Side-chain substitutions in a minibinder against a DUF1643 protein

The target is a DUF1643 domain-containing protein from the Burkholderia cepacia complex: MVTESSSLFDALSGAELSEDDIYRWTLWRRWDLSKPDGILIGVNPSTADQIVPDPTVTRTCVRFQRLGLGGLIVLNLFAIRSPDRTIIYRHPDPVGSENDRKICDTLGAAMAKCAPGTKPFVLCGWGVEGRHRGRDEVVLGVLRSRGIVPHCLGLNKDGTPTHPLYKGYGVSPIQF

The starting design is a 75-residue minibinder: QKYSSKNYLSDEEARQALKRFVENIKEFVRENKDKVDEEDLQRAIAFFFQMLDIDESKFSDLIKELFEELLEELQ

Predicted complex (target, then binder):
């Protein structure tokens, strides 16, 4: 059997985009390949990260390292790439046709890497925007049907999980 | 947008995390020698510090030592 390998950098850092680059299905960052990944579910990916480090991703890597995780996988309720998250209200297909399949595949792979009887750690931070098109309920349903208890760093008044960017590192995740 | 540059990992925690990261990279190199070059190894180490928001300048001697170990693994 011929061994196929990606570059070292693909194992540590990468992203999966649609062929037309309009959507980003997943992004990953890993610092300890011997430990499981945690998952962050946001509202939508930004394109500004190509030039400037993404502070939300960086801060989440640090947070997950302190939780004993070895990597981060980022998923989004809406896969459309934009620095302006209000695009989810304007674009005719902000979710992307493959997004739900990619979410399910990622969760399945993460579950397969977990010790028996455990589930992946999932942090949600999509804010009030996540209610659009009922996306939060769809994805929460996917998580809960797999026995995965979602976490967040706080709740907005309407019960949606807060965006994580400005939460201090001392804030512990809570179940919701 | 600004965020704190303070490192949540202590210097000792960062040293141990870097050592574990390098051991992971050595294993990858052993399995994929023909798909990894010196530039890849340099980028991986730099990426570790960026990914975890650690001040690389505090670890220059350790980085040199660990990078030499990675280069030996390529041979």
């Amino acid at each position: 059997m011929v061994t196929e390998s990606s570059s070292l950098f693909d194992a540590l850092s990468g992203a999966e985009l649609s062929e037309d680059d309009i959507y980003r299905w997943t992004l990953w960052r890993r610092w300890d390949l011997s430990k499981p990944d945690g998952i962050l579910i946001g509202v939508n990916p930004s394109t500004a990260d190509q030039i400037v480090p993404d502070p939300t991703v960086t801060r989440t890597c640090v947070r997950f390292q302190r939780l004993g995780l070895g990597g981060l996988i980022v998923l989004n309720l809406f896969a459309i790439r934009s620095p302006d998250r209000t695009i989810i209200y304007r674009h005719p297909d902000p979710v992307g046709s493959e997004n739900d399949r990619k979410i399910c595949d990622t969760l399945g792979a993460a579950m397969a890497k977990c010790a028996p009887g455990t589930k992946p750690f999932v942090l949600c931070g999509w804010g009030v925007e996540g209610r659009h098109r009922g996306r939060d309920e769809v994805v929460l349903g996917v998580l809960r049907s797999r026995g995965i208890v979602p976490h967040c760093l706080g709740l907005n008044k309407d019960g949606t999980p807060t965006h994580p960017l400005y939460k201090g590192y001392g804030v512990s995740p809570i179940q919701f | 947008q600004k965020y704190s540059s303070k490192n949540y990992l202590s210097d000792e925690e960062a040293r141990q995390a870097l050592k574990r990261f390098v051991e992971n990279i050595k294993e990858f190199v052993r399995e994929n020698k023909d798909k990894v070059d010196e530039e890849d190894l340099q980028r991986a180490i730099a990426f570790f510090f960026q990914m975890l928001d650690i001040d690389e300048s505090k670890f220059s001697d350790l980085i040199k030592e660990l990078f030499e170990e990675l280069l030996e693994e390529l041979q």

The site is largely hydrophobic. On the target, helical L8, F9 and L12 lie beside strand residues S13, R29 and R30 and a loop running from W31 to K35, while another helix contributes T58, C61, Q65 and R66. The binder meets this surface with two helices and adjoining loops. All structures and changes in binding described here are computational predictions, unconfirmed by measurement. Each candidate carries one binder substitution and is compared with the parent, the best design up to that point.

1. R43E lowers predicted affinity sharply and is discarded. In the binder's second helix, R43 packs against target F9, which glutamate hardly reaches. The shorter, acidic side chain is probably a poor cover for the aromatic ring.

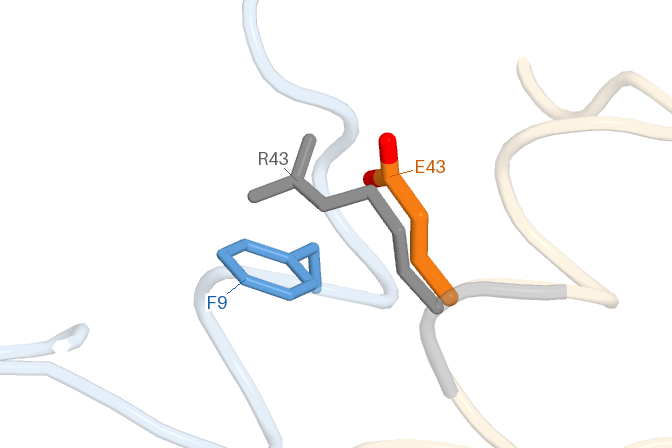
R43E beside target F9, with the old side chain in gray, the new one in orange and target residues in blue. Each close-up shows one of several predicted models, with close polar atoms joined by dashes; some don't hold up in repeat predictions, and the text doesn't count them.

2. I25Y is a much poorer predicted binder and is dropped. I25, in the first helix, rests on target L8 and L12. Tyrosine may be too bulky for that space, but the candidate cannot be placed reliably on the target, so its contacts are unknown.

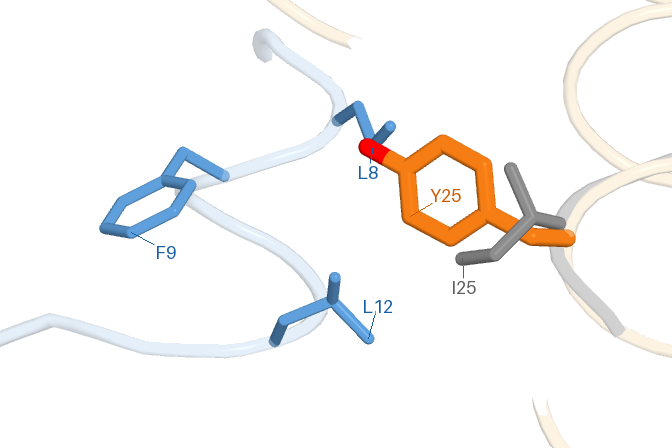
I25Y laid onto the parent's pose, with target L8, F9 and L12.

3. A44L is far less likely to bind, by the model, and the parent stays. In the second helix, alanine only grazes target L8, F9 and L12. Leucine packs against L8 and F9, but binder I25 loses its hold on target L8 and L12, suggesting that the added bulk displaces a neighbor.

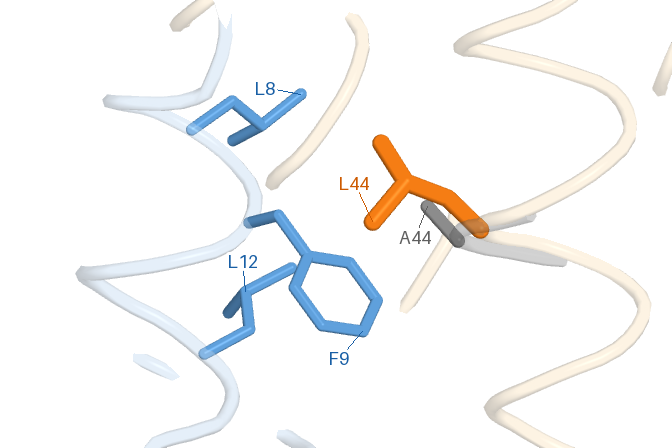
A44L with target L8, F9 and L12.

4. Y3K leaves predicted affinity about the same and is not kept. Tyrosine in the binder's N-terminal loop lies against target P55, whereas lysine finds no lasting partner. This peripheral contact appears dispensable.

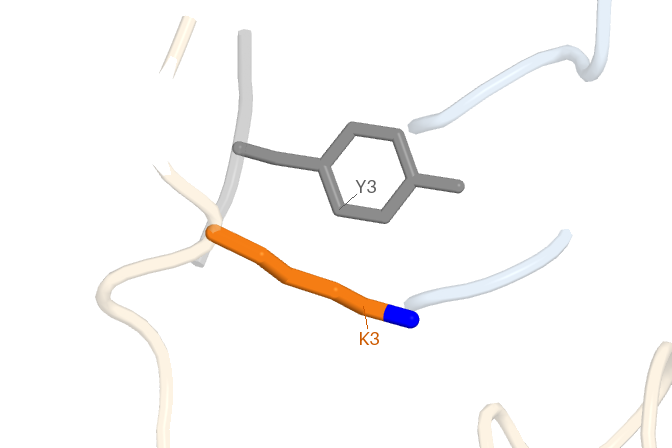
Y3K with the parent laid onto the new pose, and no target residue near enough to draw.

5. With R20G, predicted affinity decreases, so the parent stands. R20 in the first helix forms a salt bridge with target D32, though it also lies near the positive target K35. Glycine makes no stable contact and may loosen the helix as well; either effect could explain the decline.

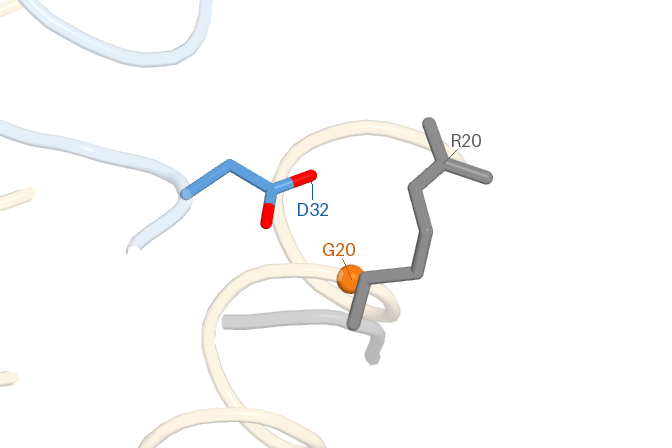
R20G with target D32.

6. R43H gives a poorer predicted binder and is set aside. Histidine gives up the packing on target F9 and merely brushes target T3. As with glutamate, leaving F9 uncovered is a plausible cause, although contacts elsewhere also shift.

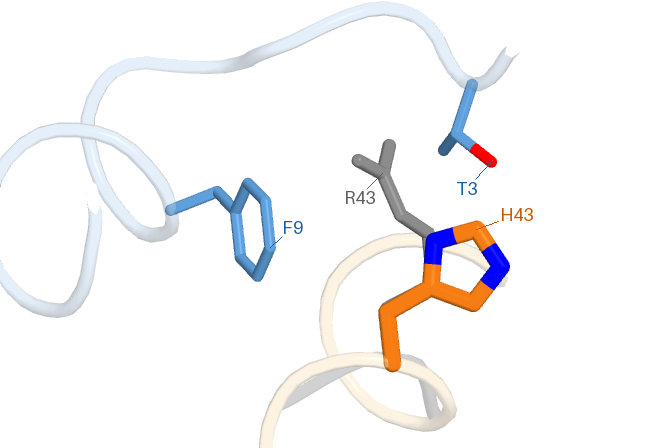
R43H with target T3 and F9.

7. L41M makes little difference to predicted affinity and is not adopted. This second-helix leucine scarcely meets target L8, and methionine has no consistent contact. Binder M51 also leaves target C61, as in several poorer candidates, so that loss alone is unlikely to explain their outcomes.

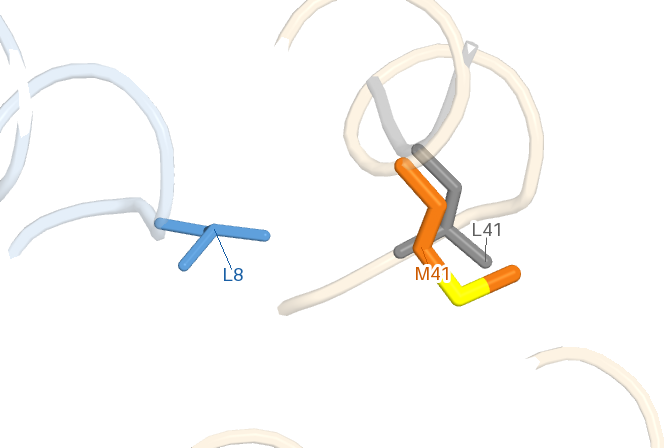
L41M with target L8.

8. F21L is about as likely to bind as the parent, by the model, and the parent is retained. Phenylalanine in the first helix spans target L12 and W31, while leucine keeps only L12. A smaller hydrophobic side chain seems sufficient here.

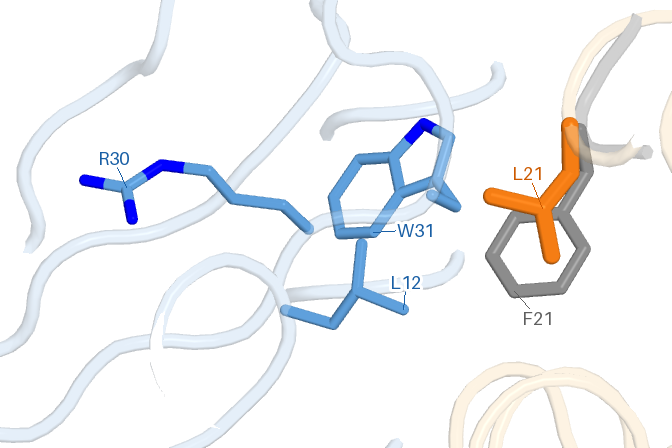
F21L with target L12, R30 and W31.

9. K35T increases predicted affinity and becomes the parent. In the loop following the binder's first helix, lysine makes only glancing contact with target S5. Threonine hydrogen-bonds to target S7, and binder R20 gains a hydrogen bond to target S34. A short hydroxyl-bearing side chain may suit this serine-rich edge better than a long, mobile one.

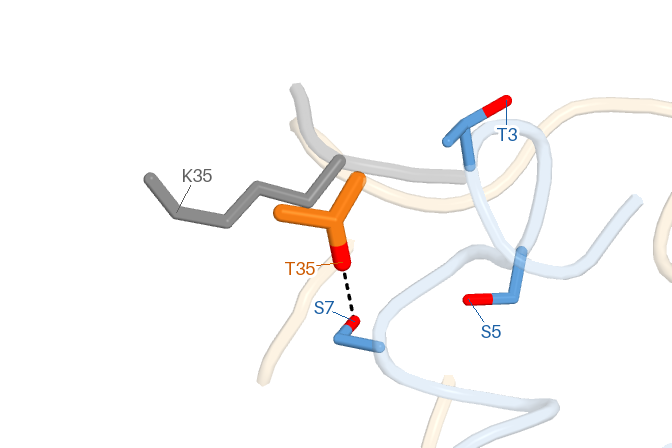
K35T with target T3, S5 and S7.

10. F47L is a better predicted binder and is carried forward. In the parent's second helix, phenylalanine packs against target F9, S13 and R29. Leucine keeps F9 and S13 and exchanges R29 for L12. The smaller, branched side chain probably fits this hydrophobic patch more snugly, though contacts change elsewhere too.

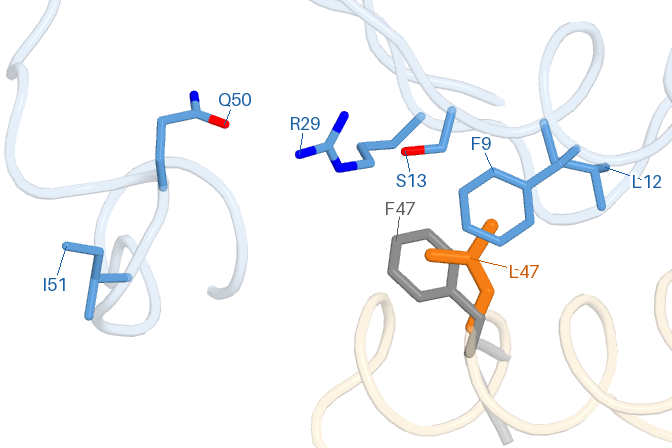
F47L with target F9, L12, S13, R29, Q50 and I51.

11. Under K2R, predicted affinity is essentially unchanged, and the parent remains. Neither side chain in this N-terminal loop position engages the target for long, consistent with a neutral exchange of positive charges.

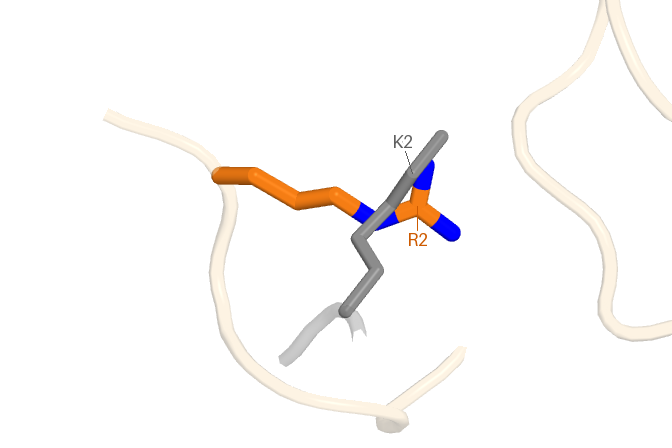
K2R with the parent laid onto the new pose, and no target residue within drawing range.

12. N24S is more likely to bind, by the model, and replaces the parent. Like asparagine, serine in the first helix packs against target D32 and L33 and hydrogen-bonds to the L33 backbone. Those shared contacts do not explain the gain. The shorter side chain may let the helix settle differently, since binder I25 now reaches target L33 instead of L12, and binder F28 reaches target A11.

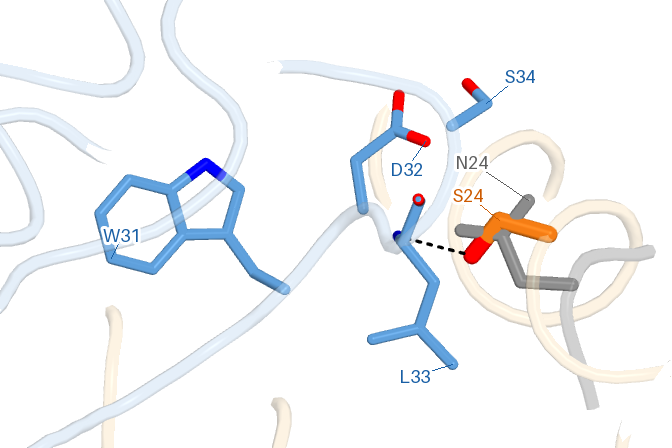
N24S with target W31, D32, L33 and S34.

13. R43I yields a comparable predicted binder and is not taken up. Isoleucine preserves the packing on target F9 without any charge. Together with the glutamate and histidine results, obtained on an earlier parent, this suggests that arginine serves mainly through its hydrocarbon stem.

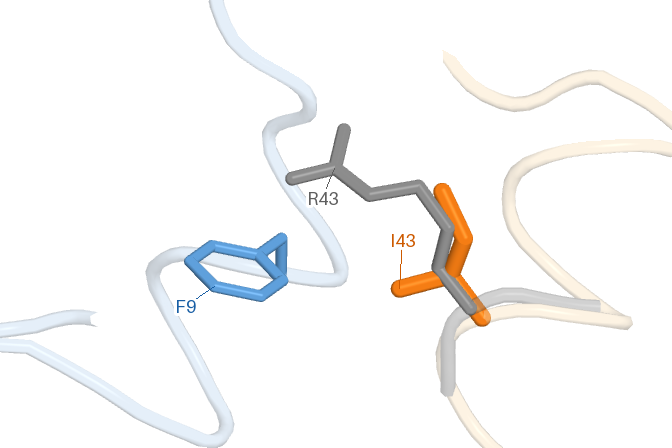
R43I with target F9.

14. L52G causes a large decrease in predicted affinity and is discarded. At the end of the second helix, leucine packs among target W31, C61 and Q65. Glycine barely reaches target T58, and binder F48 also loses target W31. Removing the side chain probably leaves a hydrophobic hollow unfilled.

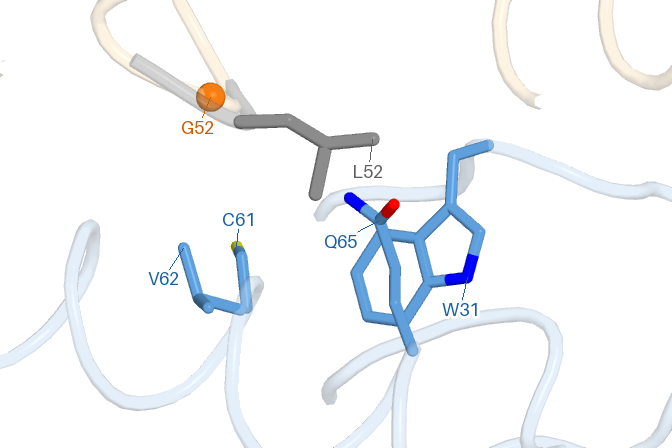
L52G with target W31, C61, V62 and Q65.

15. Predicted affinity holds roughly steady with M51Q, and the parent is kept. Methionine in the second helix lies against target R29, R30 and W31. Glutamine retains R29 and hydrogen-bonds to the backbone of target L12 and R30, which may compensate for the lost packing.

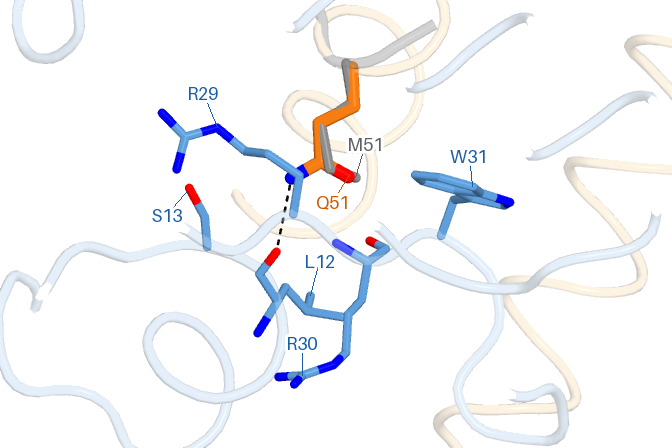
M51Q with target L12, S13, R29, R30 and W31.

16. S24A is a far poorer predicted binder, so serine stays. Alanine loses the hydrogen bond to the target L33 backbone and most of the packing on that loop. Asparagine and serine both make this bond, so a polar group appears to be needed, and small size alone is not enough.

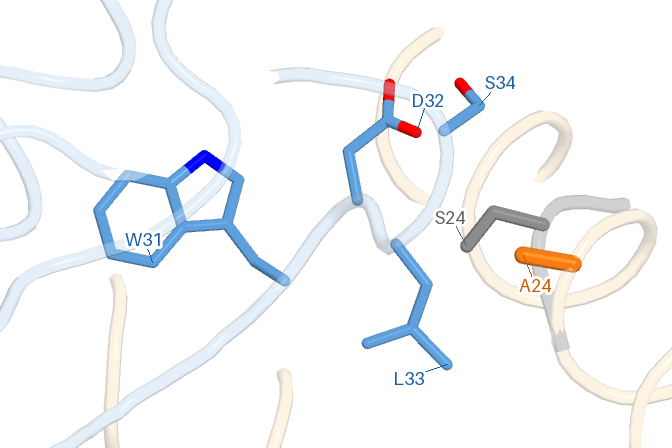
S24A with target W31, D32, L33 and S34.

17. Y8E leaves the modelled likelihood of binding much as it was and is not retained. In the N-terminal loop, tyrosine packs on target Y169 and its backbone hydrogen-bonds to target R66. Glutamate only skims R66, forming no salt bridge, so the original contacts seem to contribute little.

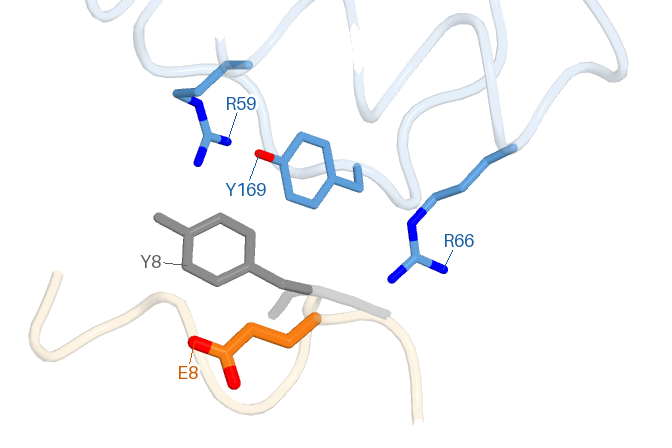
Y8E with target R59, R66 and Y169.

The best design is candidate 12, which combines K35T + F47L + N24S and is a far better predicted binder than the starting design, with a confidently modelled interface: QKYSSKNYLSDEEARQALKRFVESIKEFVRENKDTVDEEDLQRAIALFFQMLDIDESKFSDLIKELFEELLEELQ

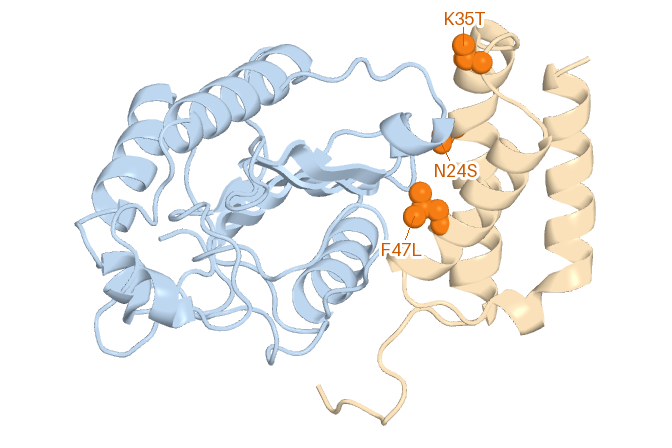
The final complex, with the target in pale blue, the binder in pale orange and side chains that differ from the start as orange spheres.

The predictions favor a binder that covers target L8, F9, L12 and W31 with closely sized hydrophobic side chains. On the binder, this means isoleucine at 25, alanine at 44, leucine rather than phenylalanine at 47, and leucine at 52. Position 43 needs a nonpolar surface against target F9, which either arginine or isoleucine supplies.

Around that core, the predictions favor serine at binder position 24, hydrogen-bonded to the target L33 backbone. Threonine is preferred to lysine at 35, and arginine to glycine at 20, although neither the threonine hydrogen bond nor the arginine salt bridge is evident in the final model. Binder positions 2, 3, 8, 21, 41 and 51 tolerate the substitutions tried. The changes to avoid are added bulk at 25 or 44, glutamate or histidine at 43, glycine at 20 or 52, and loss of the hydrogen-bonding group at 24.